# Design review: a minibinder against a 3H domain-containing protein

The starting design was an 81-residue, three-helix minibinder set against a 3H domain-containing protein from Eubacteriales. Every structure and outcome here reflects a computational prediction of the interface, not an experiment.

Target sequence: MIATPRGYILAQKKTGLVRRIPCRHKAQEMKEEMEILVDNGCTILDVIVEHPVYGQLVGQLNASTRYDISEFLKKVEKSEAAPLCGLTGGVHLHTVVCPDETAYKRVTDELRARGFLYE

Starting design: SEEEYERDMAEMARMLLDIINKYKAGASVKELEKMLEDFAPKAMEVIEKMKQEPAPNYIQYLFIPLAMLIDKLMRLVKARQ

Backbone model:
């Protein structure tokens, strides 16, 4: 069986520090959260949610820059489902690749200051 | 295909919007529960499809908030009893 299709292979890249960051915020704040991550040099591999009925749901992102986030969100916003995305929020994880521990600490500090870090 | 997944997302969104509109209009708990039950097989179908052929990243992302919305609606309907 091939591993999960959603990023195990990508998370095995040879560079950077892989961390999982638990986040909680309103759906409208997702862009700001993602920008904090990439502005500090981290790549966002995915979003992970533990769903009580469907189990672990993983959405791949692979975003390294504000441009990547913008292009990703353009596709999301074109979808007929997009208006409903604003009705939800909650706890999720991001798997990120940071260049080093200092970048990771900056990210978690900024997320905490904005109230996005789930502790 | 990407087009097929887009149609799946649109269908799920329309189903959820129908439930939301009926909830706001005061539909009975029994009617709302049936609508929620009818949604679940569609969601499971899409989940199984994604296991076989990975969807584009934005589709995978879109599925998550739709799934969370169904859970929120289930709780709201149960609280109305």
């Amino acid at each position: 069986m091939i591993a999960t299709p959603r990023g195990y292979i990508l998370a095995q890249k040879k560079t950077g520090l892989v961390r999982r960051i638990p986040c909680r915020h309103k759906a409208q704040e997702m862009k700001e959260e993602m920008e904090i991550l990439v502005d500090n040099g981290c790549t966002i591999l995915d979003v992970i949610v533990e769903h009580p009925v469907y189990g672990q749901l993983v959405g791949q992102l692979n975003a390294s820059t504000r441009y990547d986030i913008s292009e990703f969100l353009k596709k999301v916003e074109k979808s007929e489902a997009a208006p409903l995305c604003g009705l939800t929020g909650g706890v999720h994880l991001h798997t990120v690749v940071c260049p080093d521990e200092t970048a990771y600490k900056r990210v978690t500090d900024e997320l905490r200051a904005r109230g996005f870090l789930y502790e | 295909s990407e087009e097929e997944y887009e149609r799946d997302m649109a269908e799920m969104a329309r189903m959820l919007l129908d439930i939301i509109n009926k909830y706001k209009a005061g539909a009975s708990v029994k009617e709302l529960e049936k609508m929620l039950e009818d949604f679940a097989p569609k969601a499971m179908e899409v989940i199984e499809k994604m296991k076989q052929e990975p969807a584009p990243n934005y589709i995978q992302y879109l599925f998550i908030p739709l799934a969370m919305l169904i859970d929120k609606l289930m709780r709201l309907v149960k609280a109305r009893q």

Helix 3 of the binder supplied most of the interface. Its Tyr61, Leu62, Ile64, Leu66, Met68 and Leu69 covered a largely nonpolar target surface that included Val49, Leu57, Val76, Ala81 and Leu84. Helix 2 lay against target Tyr54, while on helix 1 Arg14 formed a salt bridge with target Glu80.

Each variant carried one binder mutation and was compared with the baseline, the best design up to that point.

## Arginine in place of Lys72

Lys72, on helix 3, hydrogen-bonded to the backbone of target Leu87. With arginine there, the variant ranked level with the baseline and was set aside. The bond persisted, and binder Pro65 gained contact with target Thr88. Either side chain apparently served as the donor.

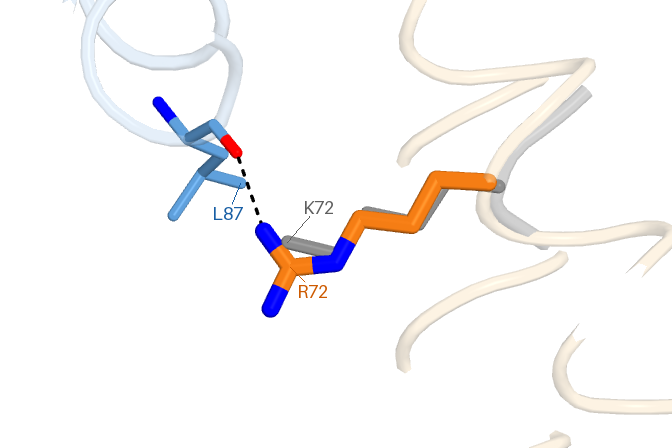
Arginine (orange) in place of Lys72 (gray), with target Leu87 in blue. The close-ups each come from a single predicted structure, whose polar contacts are dashed; the text counts only contacts that most of the models share.

## Phenylalanine in place of Met44

Met44, on helix 2, rested against target Tyr54. Phenylalanine left the ranking essentially unchanged and was not kept. The ring reached target Val53 as well as Tyr54, but the extra nonpolar contact seemed to add little.

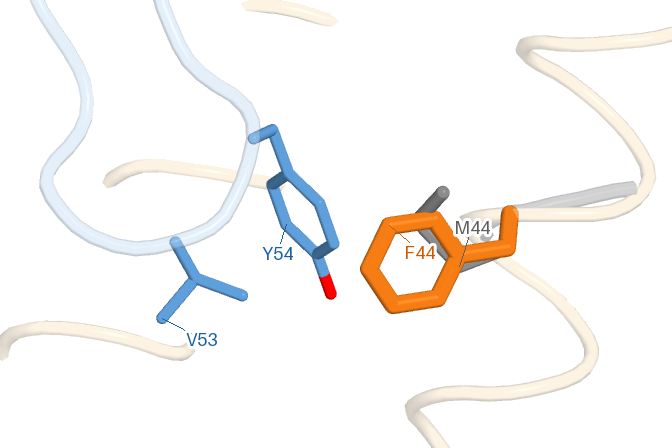
Phenylalanine in place of Met44, with target Val53 and Tyr54.

## Lysine in place of Leu62

Leu62, on helix 3, sat against target Val76 and Ser79. The lysine variant ranked far lower and was dropped. It could not be placed reliably on the target, so its contacts were unknown. Burying a charge beside a valine was a plausible cost.

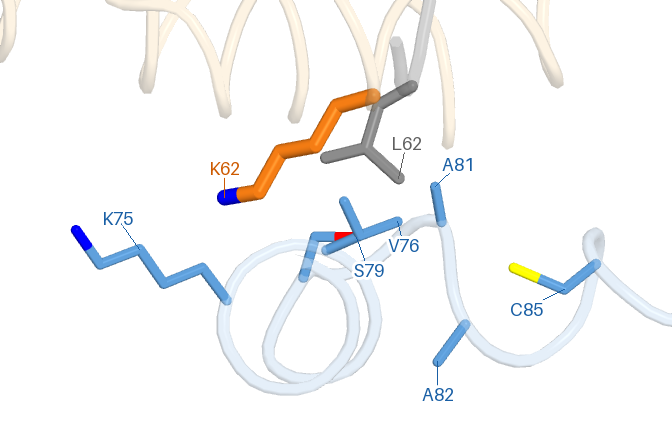
Lysine in place of Leu62, with target residues including Lys75, Val76 and Ser79.

## Isoleucine in place of Leu62

Isoleucine moved the branch point of the side chain touching target Val76 and Ser79. This variant ranked on a par with the baseline, so leucine stayed. Ile62 kept target Val76 and exchanged Ser79 for Cys85, while binder Tyr61 reached target Met30. Similar size and hydrophobicity probably made the two interchangeable.

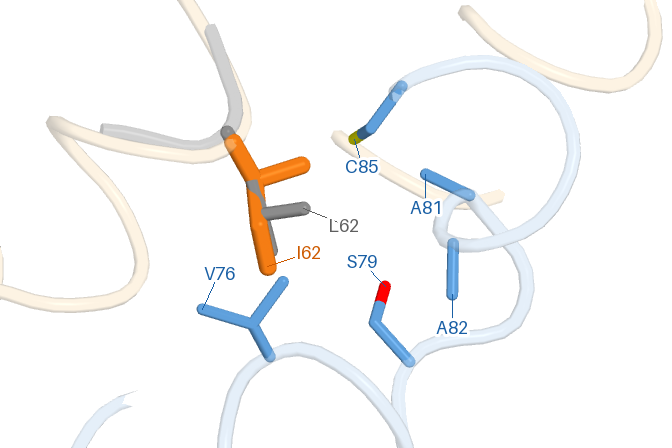
Isoleucine in place of Leu62, with target residues including Val76, Ser79 and Cys85.

## Tyrosine in place of Leu62

Tyrosine put a hydroxyl-bearing ring where leucine had met target Val76 and Ser79. It ranked much worse and was discarded. No dependable arrangement of the complex emerged. Either the ring's bulk or its polar tip could have been responsible.

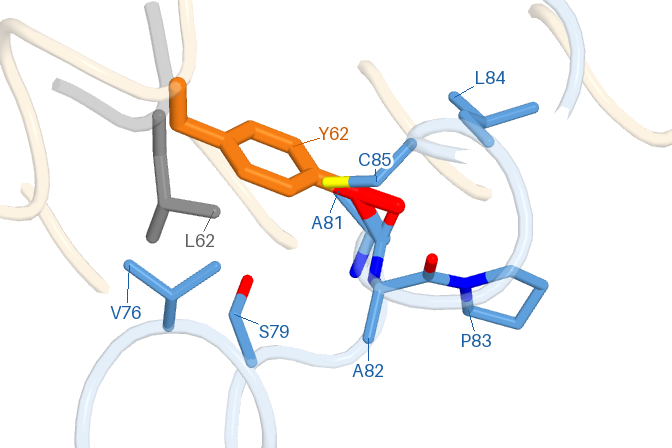
Tyrosine in place of Leu62, with target residues including Val76, Ser79 and Leu84.

## Phenylalanine in place of Leu62

Phenylalanine offered a wholly nonpolar ring at leucine's site by target Val76 and Ser79. It was predicted to diminish binding sharply, and leucine again remained. The binder's placement was once more uncertain. Together, the mutations here suggested that hydrophobicity alone was insufficient and that the site needed a compact aliphatic shape.

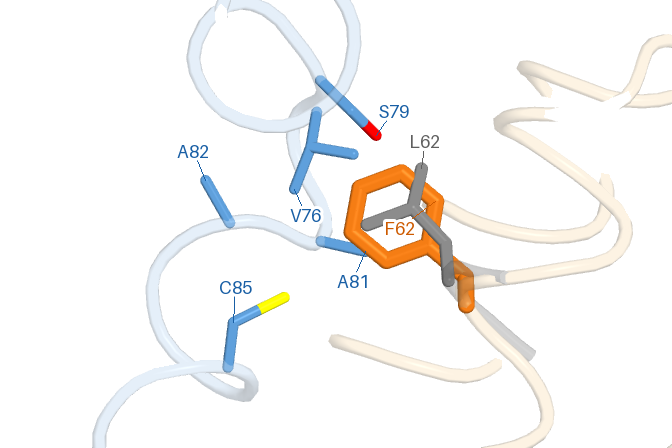
Phenylalanine in place of Leu62, with target residues including Val76, Ser79 and Ala81.

## Histidine in place of Gln60

The binder's Gln60, on helix 3, touched the target's own Gln60 and hydrogen-bonded to its backbone. Histidine ranked lower and was not adopted. It touched target Gly59 instead and lost the bond, perhaps because the ring could not match glutamine's reach. New contacts from binder Asn57 to target Leu61, including a backbone hydrogen bond, and from binder Tyr61 to target Met30 did not compensate.

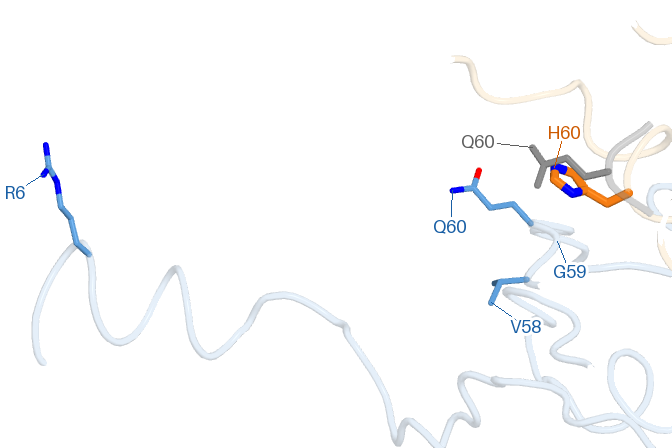
Histidine in place of binder Gln60, with target Arg6, Val58, Gly59 and Gln60.

## Glutamine in place of Ala40

Ala40, on helix 2, only grazed target Tyr54. The glutamine variant ranked higher and became the baseline. Gln40 hydrogen-bonded to that tyrosine. Its longer, polar side chain probably helped by adding a bond to a residue already held by nonpolar neighbors.

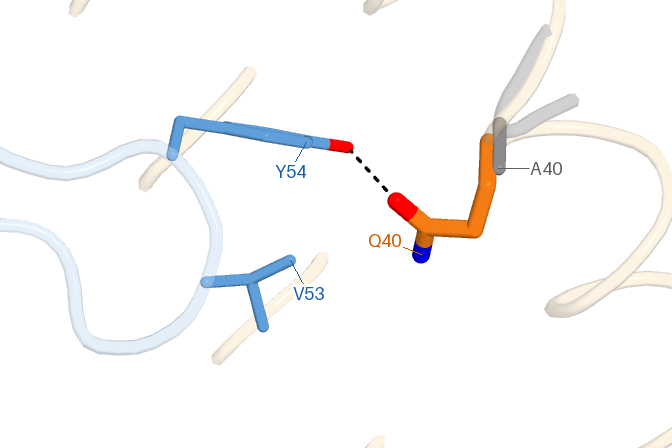
Glutamine in place of Ala40, with target Val53 and Tyr54.

## Arginine in place of Met44

With Gln40 present, Met44 still leaned on target Tyr54. Arginine made no appreciable difference to the ranking, and methionine stayed. The contact survived, as it had with phenylalanine, suggesting that various large side chains could cover the tyrosine.

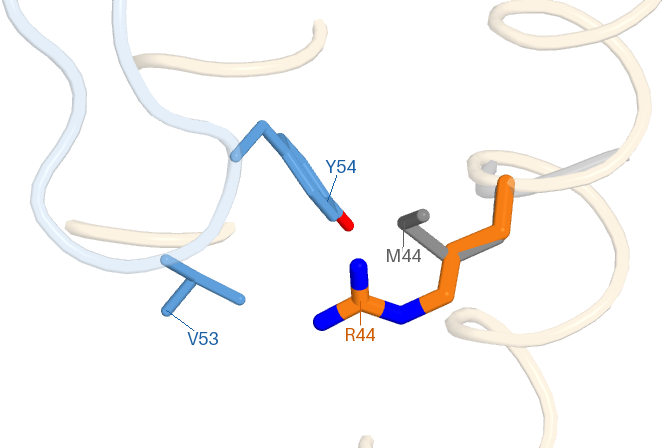
Arginine in place of Met44, with target Val53 and Tyr54.

## Tyrosine in place of Ala10

Ala10, on helix 1, lay against target Glu80. The tyrosine variant was expected to be a weaker binder and was dropped. Tyr10 still touched that glutamate, but binder Arg14 lost its salt bridge to it, and binder Leu16 lost contact with target Leu84. The ring may have nudged helix 1 out of position.

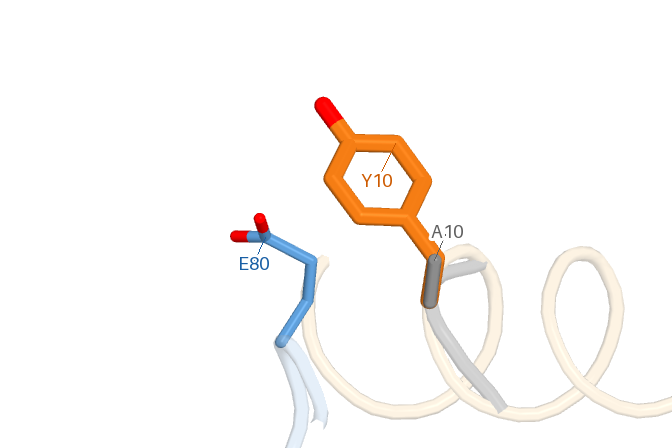
Tyrosine in place of Ala10, with target Glu80.

## Arginine in place of Ala13

One turn along, Ala13 faced target Ala81. Arginine ranked far worse, so alanine was retained. Arg13 touched target Glu80, Ala81 and Leu84 and hydrogen-bonded to the glutamate's backbone. Further contacts appeared elsewhere, yet binder Arg14 again lost its salt bridge. The added contacts may have reflected crowding where the helix closely approached the target.

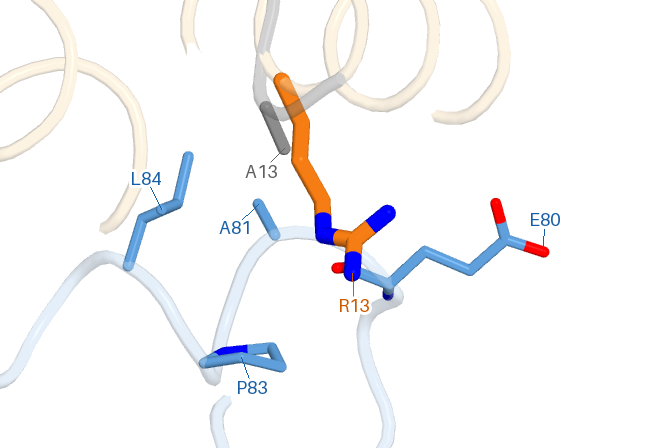
Arginine in place of Ala13, with target Glu80, Ala81, Pro83 and Leu84.

## Glutamate in place of Leu17

Leu17, on helix 1, made only glancing contact with target Leu84. Glutamate ranked alongside the baseline and was not carried forward. It settled against that leucine, possibly leaving its charge exposed to solvent.

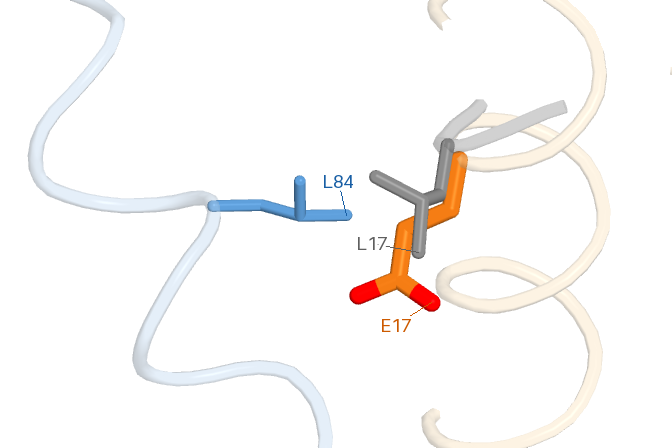
Glutamate in place of Leu17, with target Leu84.

## Histidine in place of Leu17

Histidine put a polar ring where Leu17 had brushed target Leu84. The ranking held steady, as did the baseline. His17 also made fuller contact with the target leucine, suggesting a peripheral position where such contact mattered little.

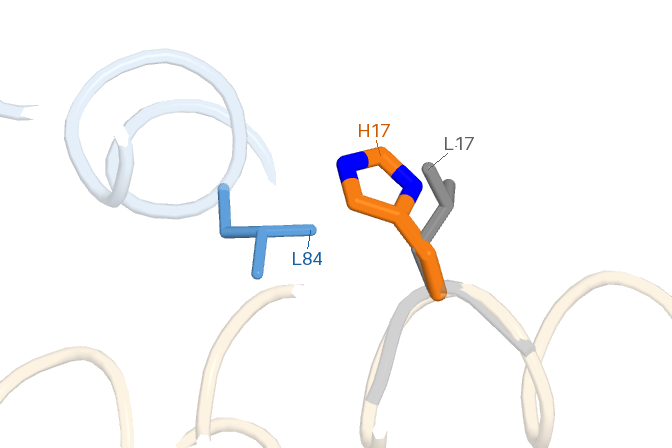
Histidine in place of Leu17, with target Leu84.

## Asparagine in place of Glu6

Glu6, early in helix 1, scarcely reached target Ser79. Asparagine was predicted neither to boost nor to diminish binding and was not kept. It made no consistent target contact, so the original one had probably contributed little.

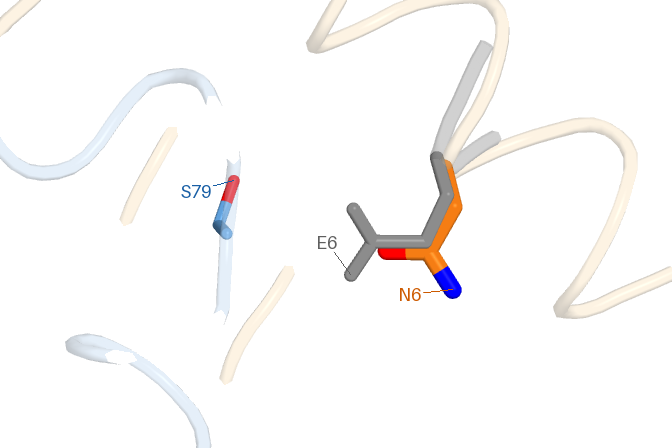
Asparagine in place of Glu6, with target Ser79.

## Glutamine in place of Leu66

Leu66, on helix 3, spanned target Ala81 and Leu84. Glutamine ranked worse and was set aside. Gln66 retained only target Leu84, although binder Ala13 and Leu17 also gained that contact and binder Leu62 reached target Ala81. A polar amide was likely a poor match for this hydrophobic patch.

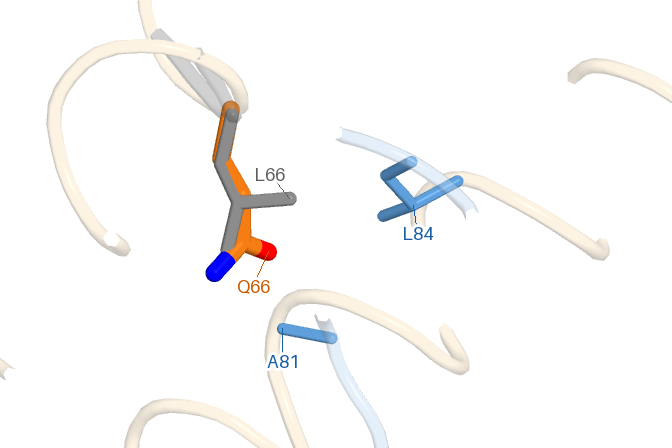
Glutamine in place of Leu66, with target Ala81 and Leu84.

## Serine in place of Pro65

Pro65, within helix 3, touched target Cys85. Serine was predicted to boost binding and joined Gln40 in the baseline.

Ser65 kept the cysteine contact while its surroundings shifted. Binder Asn57 hydrogen-bonded to the backbone of target Leu61, and binder Tyr58 and Gln60 reached target Phe72 and Gly59, respectively. Binder Leu16, Tyr61 and Leu62 lost their respective contacts with target Leu84, Val47 and Val76. Proline lacks the backbone hydrogen that a regular helix uses, so its removal may have let helix 3 settle differently. The contacts alone did not explain the gain.

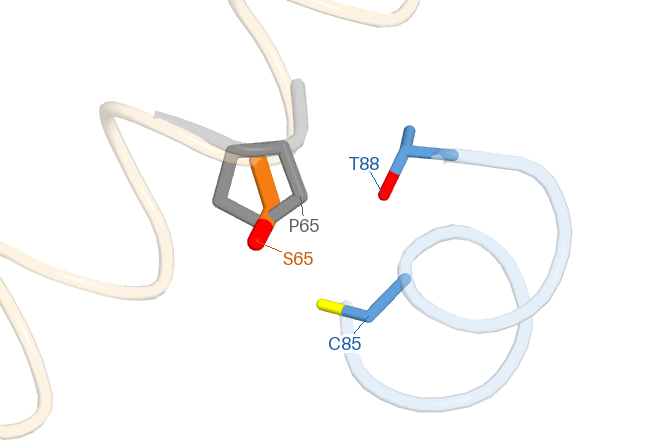
Serine in place of Pro65, with target Cys85 and Thr88.

## Glutamine in place of Ala40 with serine in place of Pro65

The best design combined these two mutations. It ranked far higher than the starting design, and its interface was predicted with confidence.

Final design: SEEEYERDMAEMARMLLDIINKYKAGASVKELEKMLEDFQPKAMEVIEKMKQEPAPNYIQYLFISLAMLIDKLMRLVKARQ

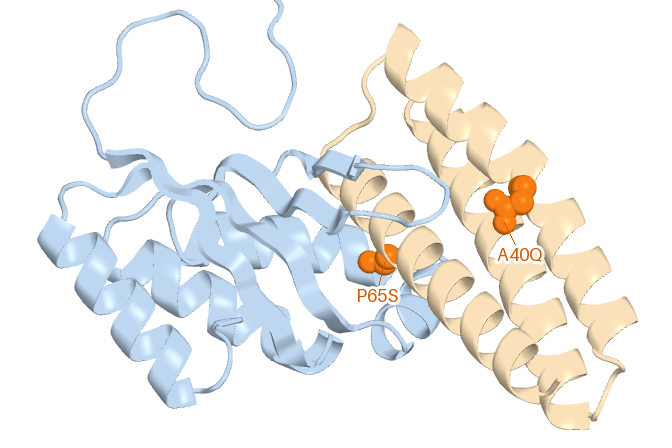
The whole final complex, with the target pale blue, the binder pale orange, and binder Gln40 and Ser65 as orange spheres.

## What the predictions favored

The predictions favored a largely hydrophobic helix 3 as the center of the interface. Binder position 62 suited leucine or isoleucine, and position 66 preferred leucine to glutamine. Glutamine at 60 supplied a hydrogen bond to the target backbone, and serine outranked proline at 65. Binder Tyr61, Ile64, Met68 and Leu69 also lined this surface but were never varied.

On the flanks, the predictions favored glutamine at 40 to bond with target Tyr54, and small side chains at 10 and 13, which preserved the salt bridge from binder Arg14 to target Glu80. Binder positions 6, 17, 44 and 72 tolerated the mutations tried without benefiting. The predictions weighed most heavily against lysine or aromatic rings at 62 and arginine at 13, and also against tyrosine at 10, histidine at 60 and glutamine at 66.